The target is a 3-hydroxyacyl-ACP dehydratase from Streptomyces. The site covered by our nanobody spans a helical surface of hydrophobic and charged residues, nearby loops and a stretch of β-strand.

Target sequence: MTAPSVSLLGLEPRSVLRDGGAVTARATVDPGHEVFPGHYPGFPVLPGVCLIEYADRSILFDQRRLDRERELVAVDRCRFRAPVFPGDELTLRVEYADGDDAAPELRSDVVVSTGRGRVAELRLRHRTVATGAGR

Starting nanobody: QVQLVESGGGLVQAGGSLRLSCAASGRTFSIFLMGWYRQAPGKQRELVAAIFLIGYAKYGDFVKGRFTISRGNAKNTVYLQMNSLSVEDTAVYYCAAISLDDIEGTVRIYGDFNYWGQGTQVTVSS

Here is the predicted structure of the unmutated complex.
């Protein structure tokens, strides 16, 4: 497993591990990140849409290890249960629906947690992207 | 609950460059995706570029490396740098956004933009 790179938001997965039909990704929320002064002054909270991007990037990382190029095409569910603060340790658990990795769309059920419990529930769909233009 | 205002359009000679800006206001931290579409007279609206909050970007095939989408420091402003312009780039350019708070059920990425600006004209003369 290749160590993930650090993103500007500090949400690049530090690890993405497969456990049977499930995937677990971990990241630390960088307290110095540029998003926090504007969201919100005096009360820094990670915007919920960052968790969607984190989930998307974690799924893309996992799928590329299986030699599959994917692209996010839909958000079927998005629920934010609790705030995420600077310095939080995120754990993301992904369960893929219908375990056929060759299907034209991959549906993912995602739960995001911190040390305080569940913070988000997502359902995402990705399509398979053909490598190389025109093939 | 989101308002988008474009600027930077105008007349430019072929081979020239232009930079469009789009400022978002309102509930901007619920914006998942922002982008640019264009529409020439008699043609359907087409994706030029789109950018996620963290900065991952997608471009329409016709762009061919000539345009670059970026976000400003506050993440509320999106820019489109357009280089090597040709007369075929003449169109009204619209800023668009997907806000997840304002769509019930499934949101299709690149298909369910729910906020649009009024458009800015770009005219490329030969």
């Amino acid at each position: 497993m290749t160590a993930p790179s650090v993103s500007l938001l500090g949400l690049e997965p530090r690890s993405v591990l497969r456990d049977g039909g499930a995937v677990t990704a971990r990241a630390t929320v960088d307290p110095g990140h540029e998003v926090f002064p504007g969201h919100y002054p005096g009360f820094p909270v990670l915007p919920g849409v960052c968790l969607i991007e984190y989930a998307d990037r974690s799924i893309l990382f996992d799928q590329r290890r299986l030699d599959r190029e994917r692209e996010l095409v839909a958000v079927d569910r998005c629920r934010f249960r609790a705030p995420v603060f600077p310095g939080d340790e995120l754990t993301l658990r992904v369960e893929y629906a219908d375990g056929d990795d060759a299907a034209p769309e991959l549906r993912s059920d995602v739960v995001v947690s911190t040390g305080r419990g569940r913070v988000a529930e997502l359902r995402l769909r990705h399509r398979t992207v053909a490598t190389g233009a025109g093939r | 609950q989101v308002q988008l205002v474009e600027s930077g359009g105008g007349l430019v000679q072929a081979g020239g460059s232009l930079r469009l800006s789009c400022a978002a206001s309102g509930r901007t931290f619920s914006i998942f995706l922002m982008g640019w579409y264009r529409q020439a007279p008699g043609k359907q609206r087409e994706l030029v570029a789109a950018i996620f909050l963290i900065g991952y970007a997608k471009y329409g095939d016709f762009v061919k490396g000539r345009f670059t989408i970026s976000r400003g420091n506050a993440k509320n402003t999106v820019y489109l740098q357009m280089n090597s312009l040709s007369v075929e780039d003449t169109a009204v350019y619209y800023c668009a956004a997907i806000s997840l708070d304002d769509i019930e059920g499934t949101v299709r990425i690149y298909g369910d933009f729910n906020y649009w600006g009024q458009g800015t004209q770009v005219t490329v003369s030969s």

Every change in binding described here is computed, from how a structure prediction model rates each variant's interface, and neither structures nor outcomes are measured. Each mutant is ranked against the reference, the best design so far. Residues are numbered sequentially along each chain, without an antibody numbering scheme.

The first replacement is Y56→R in the binder's CDR2, where tyrosine has no lasting contact with the target. It is predicted to be advantageous. Arginine forms a salt bridge with target D56, probably putting an idle position to work, and this mutant becomes the reference.

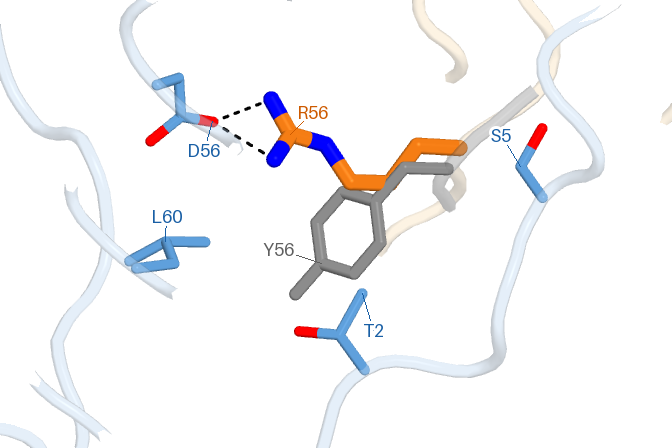
Y56→R near target T2, S5, D56 and L60, with the old side chain in gray, the new one in orange and target residues in blue. Only one of the repeated predictions is pictured each time, with dashes for its possible hydrogen bonds; the text goes by what most predictions agree on, which may be fewer bonds.

Next door, G55→H replaces a glycine that also lacks a consistent partner. The change is predicted to be tolerated. Histidine rests against target L8, but this apparently adds little, so glycine stays.

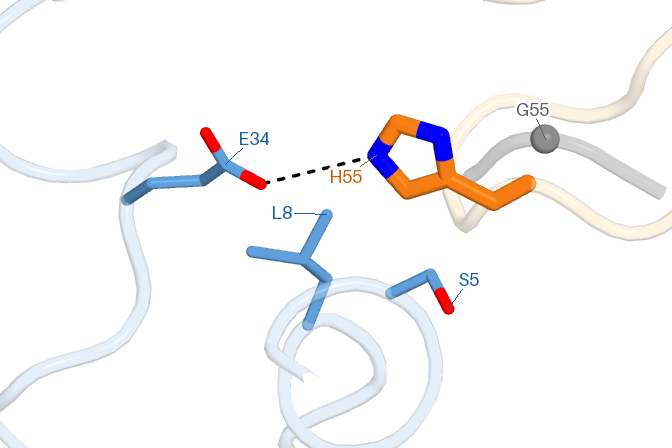
G55→H with target S5, L8 and E34.

In CDR1, S30→T alters a serine that only grazes target V49. Predicted binding is about the same, and the reference stands. Threonine is just as marginal a neighbor of V49, so its extra methyl group seems to go unused.

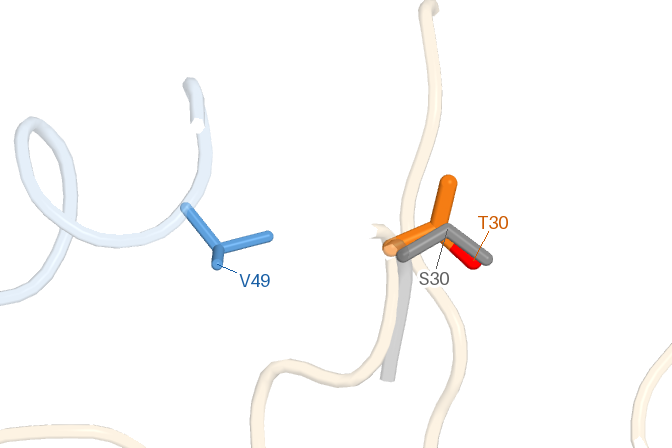
S30→T beside target V49.

R56→L exchanges the arginine paired with target D56 for leucine. This is expected to hurt. Like tyrosine, leucine finds no steady partner, suggesting that the position needs charge and reach more than hydrophobic bulk. Arginine is kept.

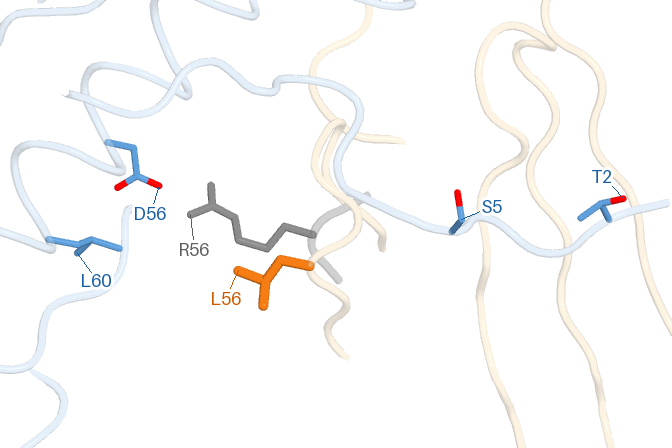
R56→L with target T2, S5, D56 and L60.

V107→R changes a CDR3 residue whose backbone hydrogen-bonds to that of target V75. The result is a predicted loss, so valine remains. The bond survives and binder I103 gains a backbone hydrogen bond to target R79, so the contacts do not explain the drop.

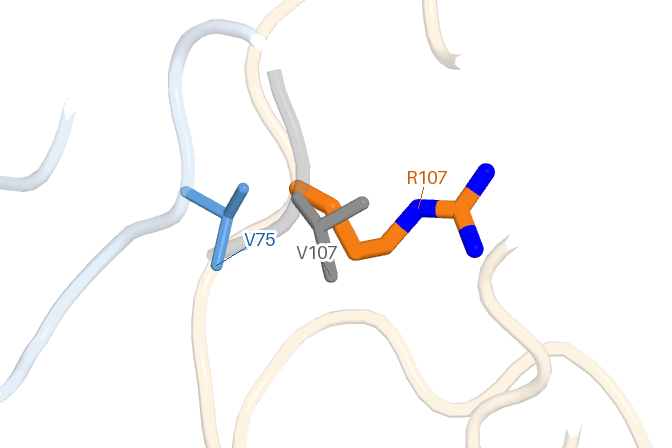
V107→R beside target V75.

S30→I puts a larger, hydrophobic residue where serine brushes target V49. It is predicted to be tolerated, without displacing the reference. Isoleucine still only skims V49; this position probably lies too far toward the rim to matter much.

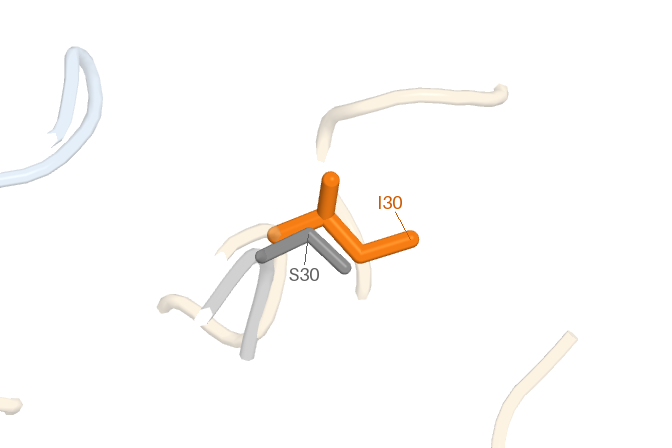
S30→I, with no target residue close enough to draw.

I54→G removes a CDR2 side chain that lies against target E53 and R57. The outcome is a large predicted gain. The glycine backbone hydrogen-bonds to both residues, and neighboring binder L53 now reaches target L9. Losing the side chain likely lets the loop settle more snugly against the helical surface. This mutant is the new reference.

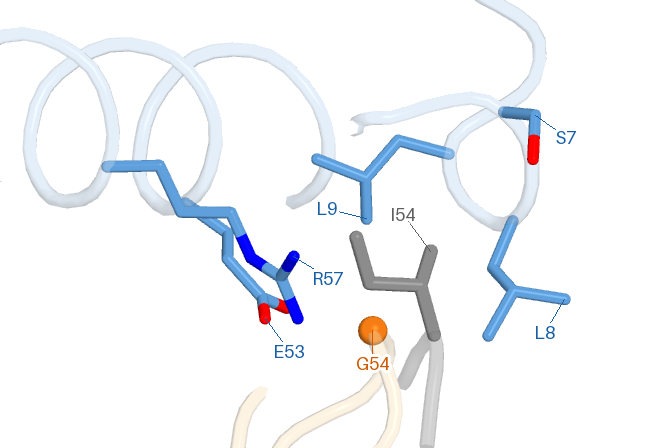
I54→G among target S7, L8, L9, E53 and R57.

In CDR3, D102→M replaces an aspartate hydrogen-bonded to the backbone of target F80. It is predicted to be damaging. Methionine holds no stable contact, presumably because it cannot match a carboxylate as a hydrogen-bond acceptor. Aspartate stays.

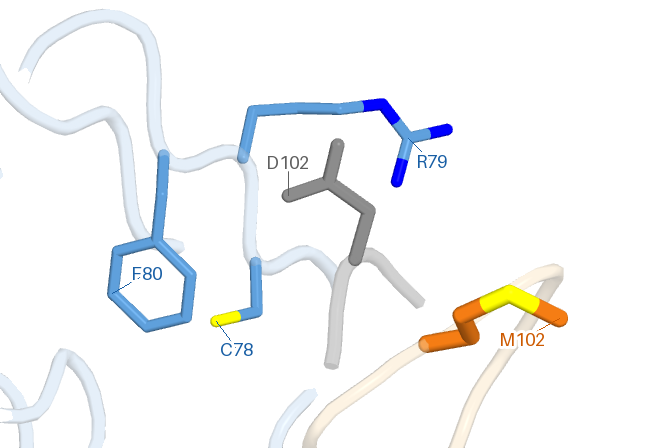
D102→M near target C78, R79 and F80.

I98→L swaps one isomer for another at a CDR3 position with no persistent target contact. The swap is expected to help. Leucine does not engage the target either, so contacts offer no explanation, though an effect on loop shape is possible. L98 joins R56 and G54 in the reference.

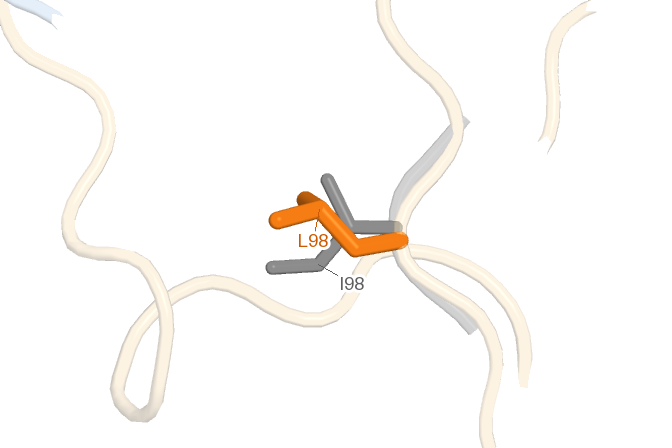
I98→L, with no target residue near enough to show.

G105→D adds a charge where the binder's glycine lightly touches target V75 and D76. The predicted effect is neutral, and glycine is retained. Aspartate remains on the fringe of both residues, and although binder T106 now leans on D76, that seems to count for little.

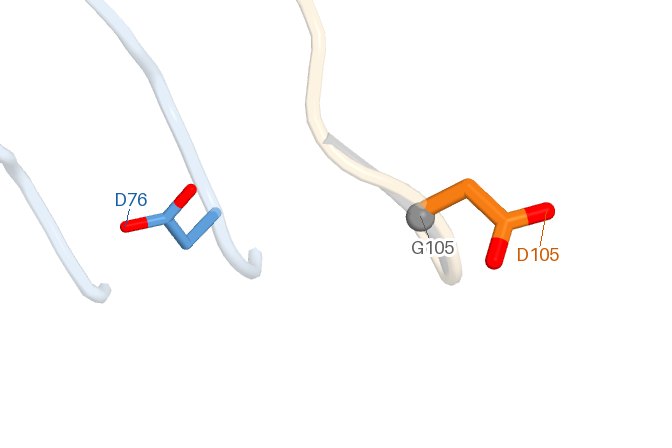
G105→D beside target D76.

G54→I restores isoleucine where the glycine backbone bonds to target E53 and R57. This is predicted to be severely damaging. Isoleucine contacts target L9, E53 and R57 and keeps the E53 bond, while binder Y110 gains a hydrogen bond to target E71. However, the R57 bond disappears and binder L53 leaves L9, which apparently matters more. The reference is unchanged.

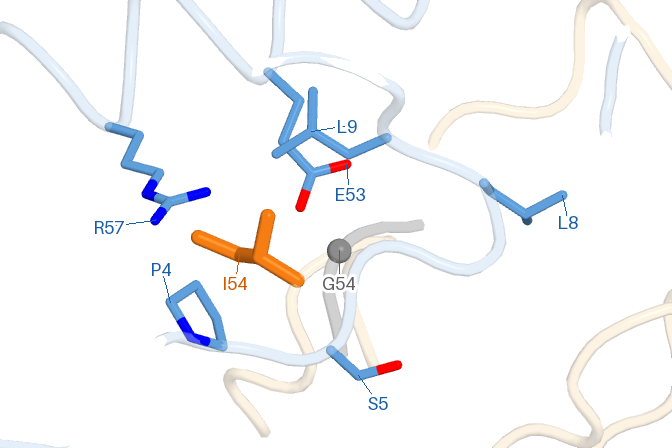
G54→I among target P4, S5, L8, L9, E53 and R57.

G54→R puts a long, charged side chain on the same glycine, with its bonds to target E53 and R57. It gives a predicted loss, though a smaller one than isoleucine. Arginine lies against target L8, E12, E53 and R57, and a salt bridge to E12 may partly compensate. But it trades the R57 bond for a nearby like charge, and binder F52 and L53 lose their packing with target E53 and L9, respectively. Glycine stays.

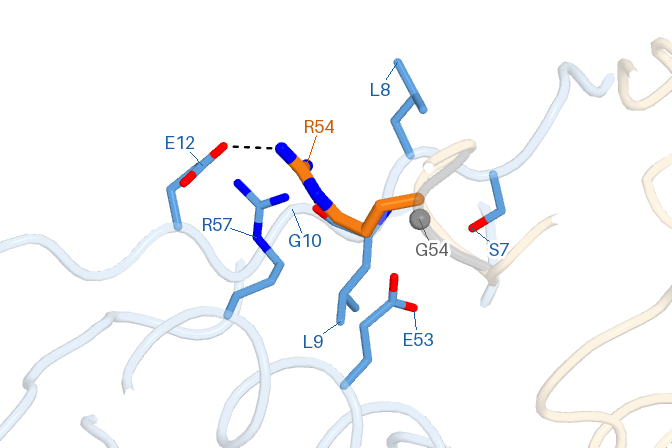
G54→R with target residues including L8, E12, E53 and R57.

G54→P places a ring in the backbone that bonds to target E53 and R57. It is expected to hurt badly and is set aside. Proline touches target S7, L8 and E53 but makes neither bond, and binder L53 loses its own backbone bond to E53. Proline's rigidity and missing amide hydrogen probably both contribute.

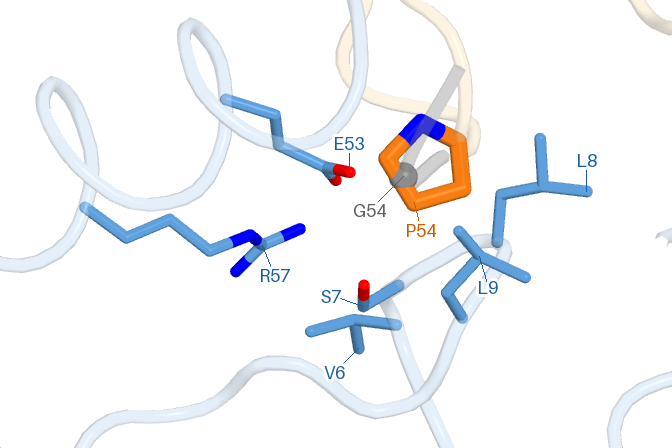
G54→P among target V6, S7, L8, L9, E53 and R57.

In CDR1, F32→E replaces a ring nestled against target V49, I52, E53 and L72. The predicted loss is large. Glutamate retains only E53, which shares its negative charge, and binder L53 loses its backbone bond to that residue. The likely cost is lost hydrophobic packing plus repulsion, and phenylalanine is kept.

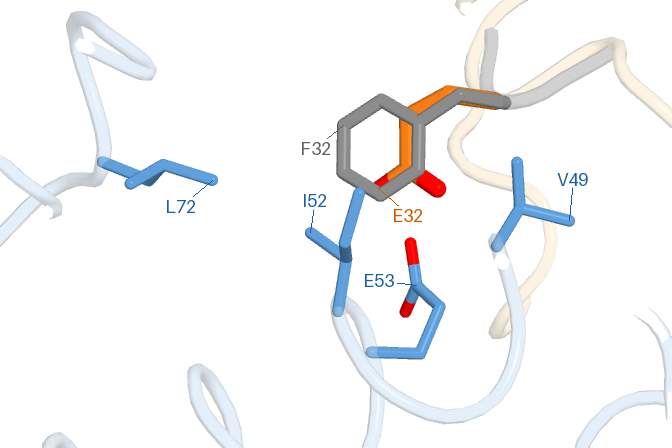
F32→E with target V49, I52, E53 and L72.

D102→M comes up again, now alongside L98, where the aspartate rests on target R79 and bonds to the F80 backbone. It is again predicted to be damaging. Methionine has no steady partner, and binder I103 loses its backbone pairing with target C78, suggesting that aspartate anchors this stretch of CDR3. The reference holds.

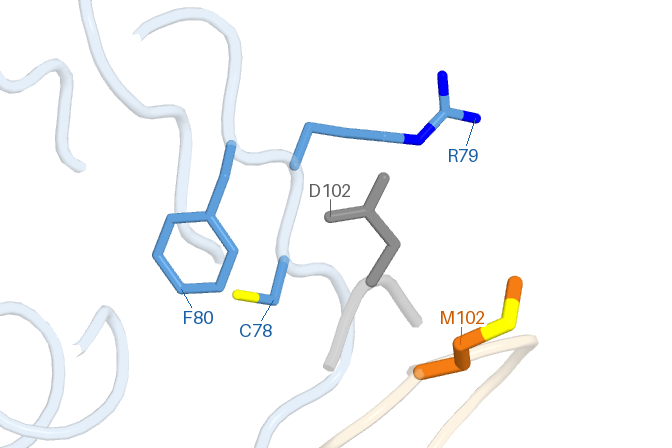
D102→M in the L98 background, near target C78, R79 and F80.

V107→E puts a negative charge on the binder position whose backbone pairs with target V75. This is expected to hurt, and valine stays. The pairing persists and binder E104 gains a salt bridge to target R79, so the contacts leave the result unexplained. Since both charges fare poorly, valine's preference for an extended strand may be what counts.

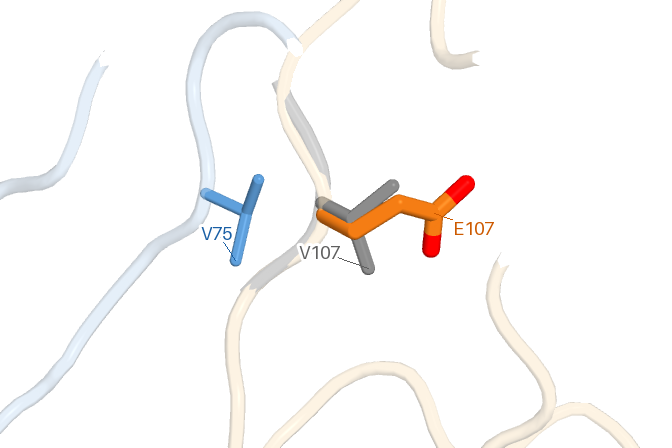
V107→E beside target V75.

The best design in the series carries Y56→R, I54→G and I98→L. It shows a large predicted gain over the start, and its interface is modelled with confidence.

Final nanobody: QVQLVESGGGLVQAGGSLRLSCAASGRTFSIFLMGWYRQAPGKQRELVAAIFLGGRAKYGDFVKGRFTISRGNAKNTVYLQMNSLSVEDTAVYYCAALSLDDIEGTVRIYGDFNYWGQGTQVTVSS

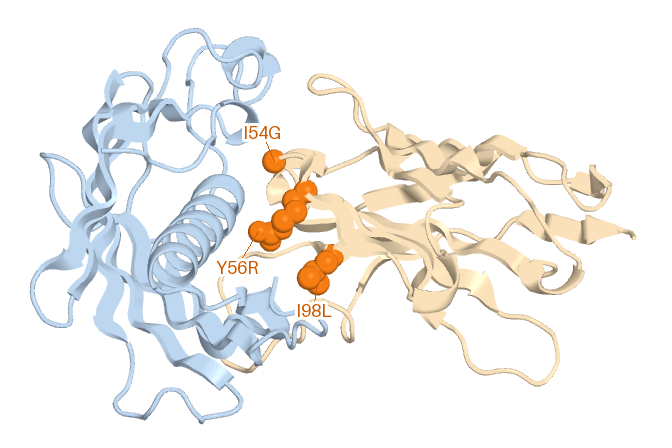
The final complex, with the target in pale blue, the binder in pale orange and side chains that differ from the start as orange spheres.

On the target's helical surface, the predictions favor hydrophobic packing beside a close backbone fit. Binder F32 covers target V49, I52 and L72, while binder L53 meets target L9 and C50. Glycine is preferred at binder position 54, where its backbone bonds to target E53 and R57, and arginine at 56 pairs with target D56. Binder F29 against target H39 and its neighbors, and the salt bridge from binder K58 to target E71, extend the modelled interface, though no mutant tests them.

Along the target's strand, the predictions favor a CDR3 that pairs backbone to backbone, through binder I103, V107 and I109 with target C78, V75 and V73. Aspartate at binder position 102 adds a polar anchor, and leucine is preferred to isoleucine at 98. Positions 30, 55 and 105 accept the replacements tried without predicted benefit. The choices to avoid are bulk or proline at 54, an acid at 32, a hydrophobic residue at 56 or 102, and either charge at 107.